Target, a DUF1905 domain-containing protein from Alphaproteobacteria: MAEGFTFTARILRKEAFLPRYVVVKPEFVLGRTGSFAALVSLNGSAPFARTVHPWGKGSEAFFFNLTEPQCRKAGVDTGSVCEVRVEPLDR

Starting nanobody: QVQLQESGGGLVQPGGSLRLSCAASGSTISGYDIGWYRQAPGKQREPVAISIIGDDTFYAEPVKGRFTISRDNAQNKVYLQMNSLKPEDTAVYYCWLFERPTDSESWGQGTQVTVSS

The site spans target strands carrying Y21, V23, R50, H53, P54, W55, A61, F63 and N65, and loops carrying K14, F17, L18, P19, G56 and K57. Numbering is sequential along each chain, not by an antibody scheme. All structures and outcomes here are model predictions, not experimental results. Each round is compared with the reference, the best design so far.

Round 1 tries E99R in CDR3, and the prediction is an improvement. Both side chains lie against target W55. Nearby, binder P101 picks up target F63, while binder D103 loses its salt bridge to K14. Removing an acid beside the indole may help, though the contacts do not settle the cause. R99 enters the reference.

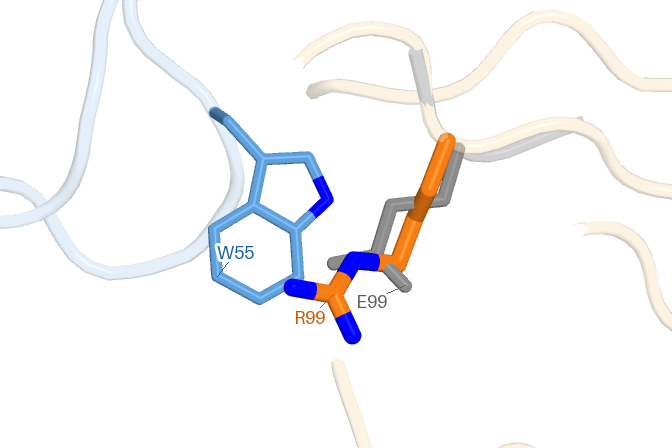
E99R beside target W55, with the old side chain in gray, the new one in orange and target residues in blue. Dashes in these pictures mark polar contacts in a single prediction; the text follows the consensus of the predictions, so the two can differ.

Round 2 makes F58Y in CDR2, which is predicted to destabilize the complex. Either ring rests on target F17, and the added hydroxyl finds no partner. Binder P101 loses F63, but nothing local explains the decline. The reference keeps F58.

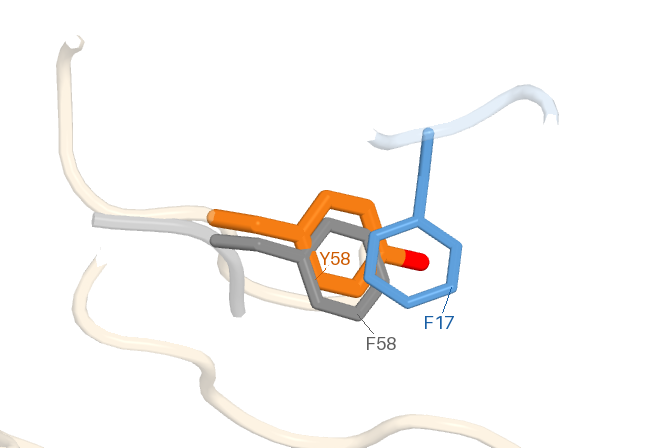
F58Y beside target F17.

Round 3 checks F98W, R99M and P101V in silico, and the set looks like an upgrade. The larger W98 adds target L18 to the contacts with K14 and Y21. M99 stays against W55, while V101 keeps W55 and A61 and trades F63 for V23. Binder D103 regains its salt bridge. Nonpolar CDR3 side chains plausibly suit this hydrophobic surface, though no single substitution can take the credit. All three are carried forward.

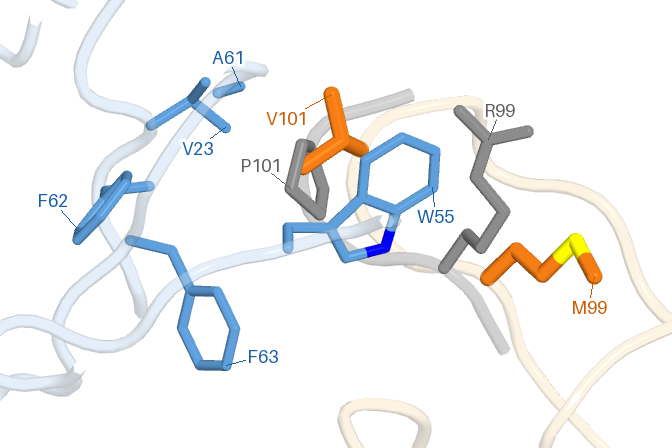
P101V and R99M with target V23, W55, A61 and F63.

Round 4 combines G54Q, F58R, V101I and D103F, making predicted binding much weaker. Q54 reaches target H53 but gives up glycine's backbone hydrogen bond to N65. R58 hydrogen bonds to the backbone of F17, yet brings its positive charge near target R13. I101 keeps valine's partners, and F103 trades the K14 salt bridge for glancing contact. The polar changes are likely costs, and the reference stands.

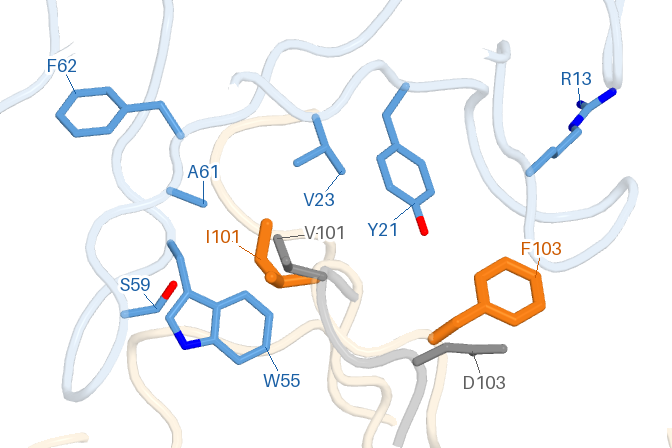
V101I and D103F with target R13, Y21, V23, W55 and A61.

In round 5, the predicted effect of G54W, F58R, R100H and E105V is sharply reduced engagement. The model cannot place this variant reliably, so only the old contacts can guide us. G54 and R100 hydrogen bond to target N65, F58 covers F17, and E105 pairs with K14. Disturbing these together may be too much, and the set is dropped.

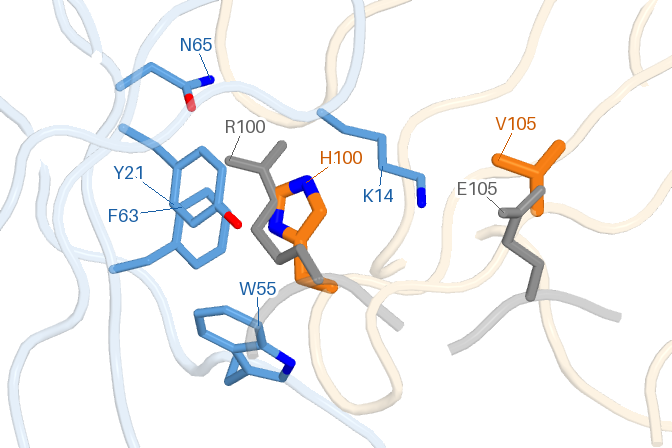
R100H and E105V with target K14, Y21, W55, F63 and N65.

Round 6 brings G31H, D55S, F58Y and T102I, for a predicted improvement. In CDR1, glycine only skims the target, whereas H31 lays a ring against P54 and W55. I102 offers target W55 a more hydrophobic neighbor than threonine does. Binder S55 makes less contact with P19 than aspartate, and Y58 stays on F17. Since F58Y alone was a setback, it may be a passenger here. All four enter the reference.

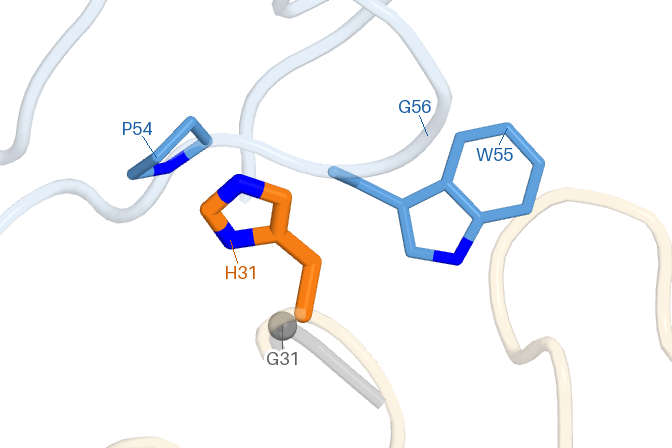
G31H with target P54, W55 and G56.

Round 7 restores starting residues with H31G, S55D, V101P and I102T, and is predicted to destabilize the complex greatly. D55 regains target P19 and T102 still meets W55, but G31 only brushes P54 and W55, and P101 misses V23. Thinner coverage of this patch probably outweighs the recovered contact. The reference holds.

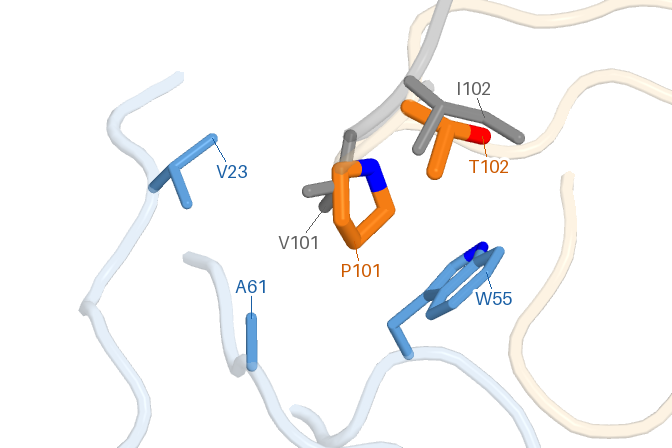
V101P and I102T with target V23, W55 and A61.

Round 8 checks H31Y, I53Y, W98F and V101M, which look like a large downgrade in silico. Binder Y53 gains a hydrogen bond to the backbone of target P54. However, Y31 moves off P54 and W55 to G56, F98 loses L18 and Y21, and M101 trades V23 for S59. Binder Y32 and M99 also leave W55. The new bond apparently cannot repay the lost packing, and nothing is kept.

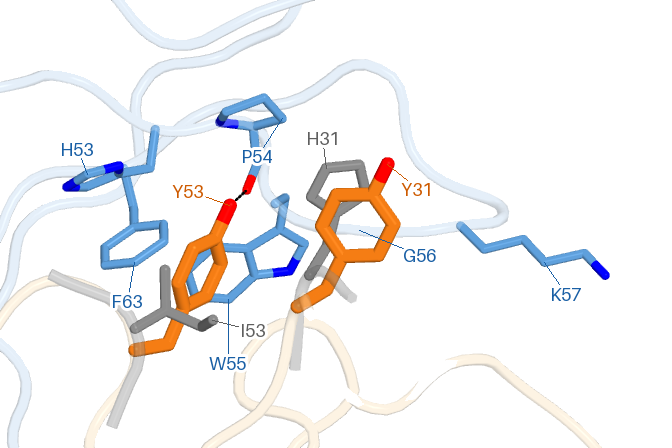
I53Y and H31Y with target H53, P54, W55, G56 and F63.

Round 9 applies H31Q, G54Q, V101M and D103Q, and computed binding becomes far weaker. This time Q54 keeps the backbone bond to target N65 and adds hydrogen bonds to R50 and H53, while M101 retains valine's partners. But Q31 misses P54, neutral Q103 cannot form the K14 salt bridge, and binder I53 and W98 lose packing. Those losses may dominate, and the set is discarded.

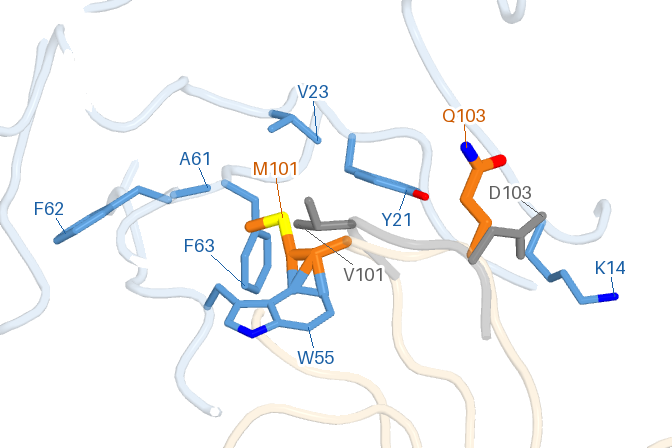
V101M and D103Q with target K14, Y21, V23, W55 and A61.

In round 10, H31G, S55D, Y58R and V101P reduce predicted engagement. G31 forms a backbone hydrogen bond with target G56, D55 returns to P19, and R58 bonds to the F17 backbone while again approaching R13. P101 retains only W55, which loses contact with binder Y32, M99 and I102. Uncovering that indole is a plausible cost, and the reference is unchanged.

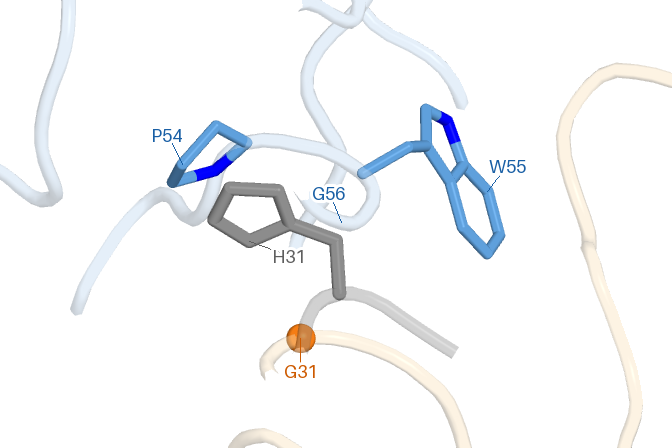
H31G with target P54, W55 and G56.

Round 11 tests R100F alone, and the prediction is a major setback. In the reference, this CDR3 arginine lies along target Y21 and F63, hydrogen bonds to N65, and bonds to Y21 through its backbone. Phenylalanine has no side-chain donor for N65, and no trustworthy arrangement of the complex emerges. R100 stays.

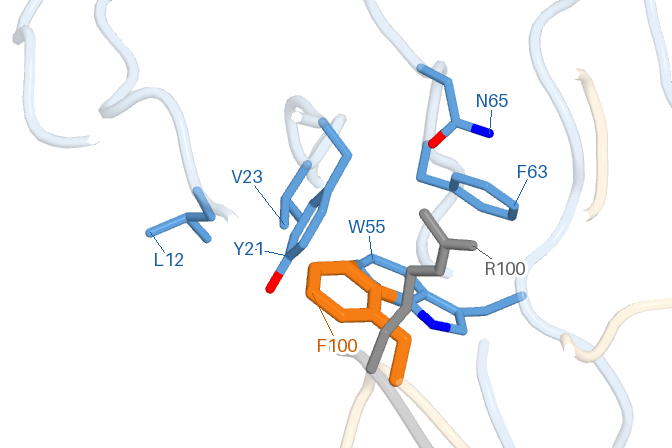
R100F with target Y21, W55, F63 and N65.

Round 12 joins G54T, M99F, R100Y and V101L, which are expected to destabilize the complex severely. Again the binder's placement is too uncertain to read contacts. The old residues engage target N65, Y21 and the W55 patch, and given round 11, losing R100 could be explanation enough. None is adopted.

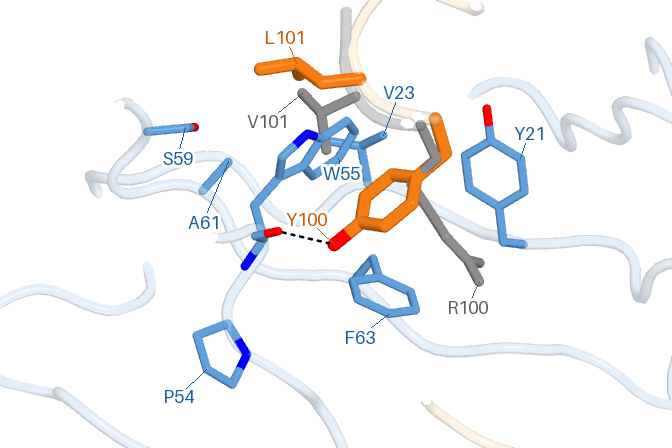
R100Y and V101L with target Y21, V23, W55, A61 and F63.

Round 13 checks H31G, V101K and D103S in silico, and they look like a steep downgrade. G31 scarcely reaches the target, K101 loses V23 and A61, and S103 has no lasting contact in place of the K14 salt bridge. Binder Y32, M99 and I102 come off W55. A charge at 101 probably suits this nonpolar patch poorly, though the effects cannot be separated. The reference remains.

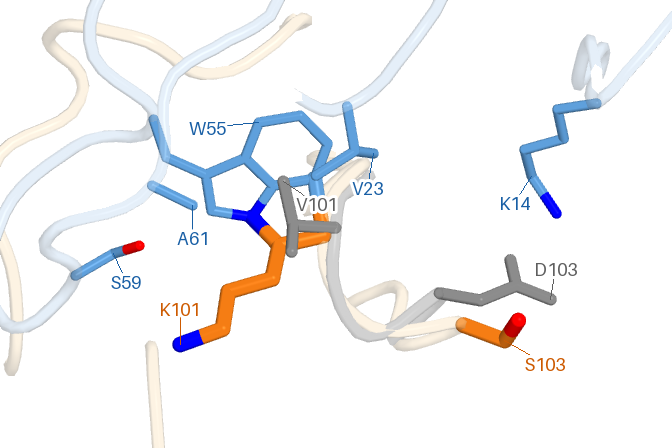
V101K and D103S with target K14, V23, W55 and A61.

Round 14 makes R100I, which weakens predicted binding greatly. Isoleucine still touches target Y21 and F63, but the hydrogen bonds to Y21 and N65 disappear. Binder G54 also switches its backbone bond from N65 to R50. Packing alone seems insufficient here, as arginine supplies both reach and polar anchoring. R100 is retained.

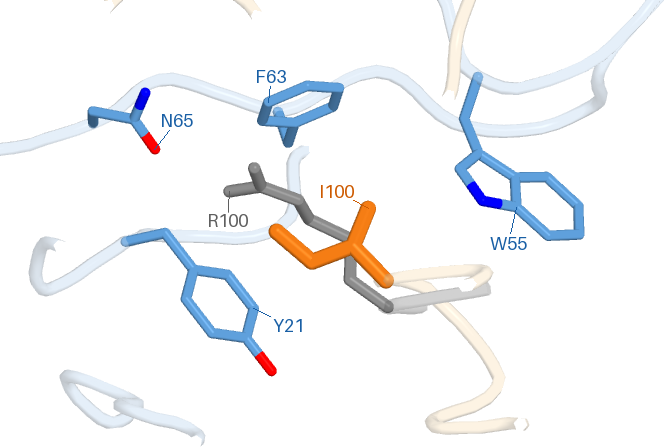
R100I with target Y21, W55, F63 and N65.

In round 15, the computed effect of V101D is much poorer engagement. Aspartate keeps target W55 but loses V23 and A61, and binder Y32, M99 and I102 all leave W55. A carboxylate is costly to bury among nonpolar groups, and this single substitution suggests that valine also supports its neighbors' packing. V101 stays.

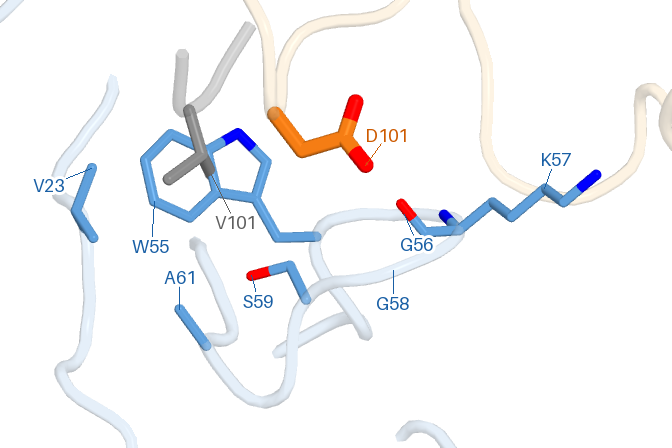
V101D with target V23, W55, S59 and A61.

Round 16 tries W96R at the base of CDR3, giving a large predicted setback. Tryptophan only grazes target L18, while arginine forms a salt bridge with E15. The binder shifts, however: W98 loses K14 and Y21, and E105 no longer lies against K14. W96 may help position the loop despite its slight contact, and it is kept.

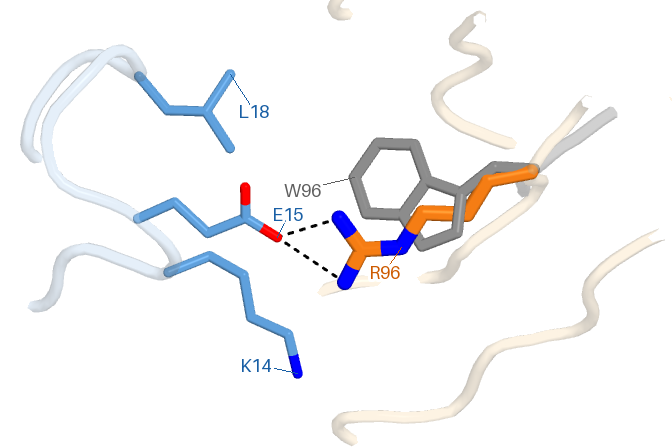
W96R with target K14, E15 and L18.

Round 17 combines H31N, I52F, G54S and Y58I, which destabilize the modelled complex. F52 and I58 preserve contacts with the target's F17–P19 loop. N31 leaves P54 and W55 for G56, and S54 touches target H53 but loses the backbone bond to N65. Binder I53 loses both H53 and its own N65 bond. Loosened anchoring of CDR1 and CDR2 is a likely cause, and the reference stands.

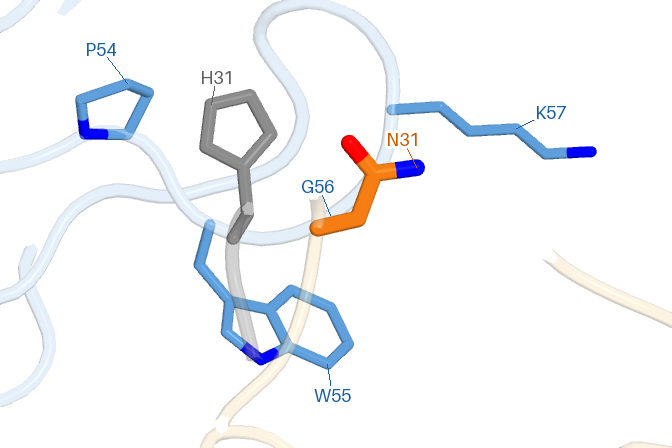
H31N with target P54, W55, G56 and K57.

The best design overall comes from round 6. It carries G31H, D55S, F58Y, F98W, E99M, P101V and T102I, has a confidently modelled interface, and is predicted to bind far better than the start.

Final nanobody: QVQLQESGGGLVQPGGSLRLSCAASGSTISHYDIGWYRQAPGKQREPVAISIIGSDTYYAEPVKGRFTISRDNAQNKVYLQMNSLKPEDTAVYYCWLWMRVIDSESWGQGTQVTVSS

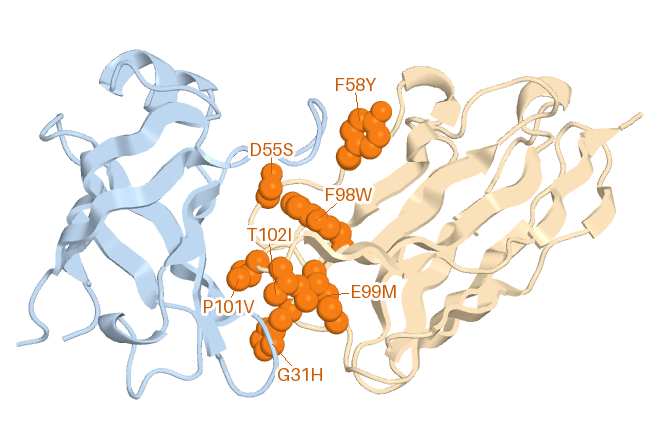
The final complex, with the target in pale blue, the binder in pale orange and side chains that differ from the start as orange spheres.

The predictions favor a binder that surrounds target W55 with rings and nonpolar side chains: H31, Y32, M99, I102 and a compact V101 that also reaches V23 and A61. They favor arginine at binder 100, lying on Y21 and F63 and hydrogen bonding to N65, with the backbones of I53 and G54 also holding N65. Around target K14, they favor the broad ring of W98 and the acids D103 and E105. The target's F17–P19 loop is best served by hydrophobic contact from binder P47, I50, I52 and an aromatic residue at 58.

The clearest things to avoid are replacing R100, placing aspartate at 101 and exchanging W96 for arginine. Evidence from combined substitutions also argues, less firmly, against lysine at 101, any side chain at 54, arginine at 58 near target R13, and giving up H31 or D103. In these models, a new hydrogen bond or salt bridge seldom pays when established packing is lost with it.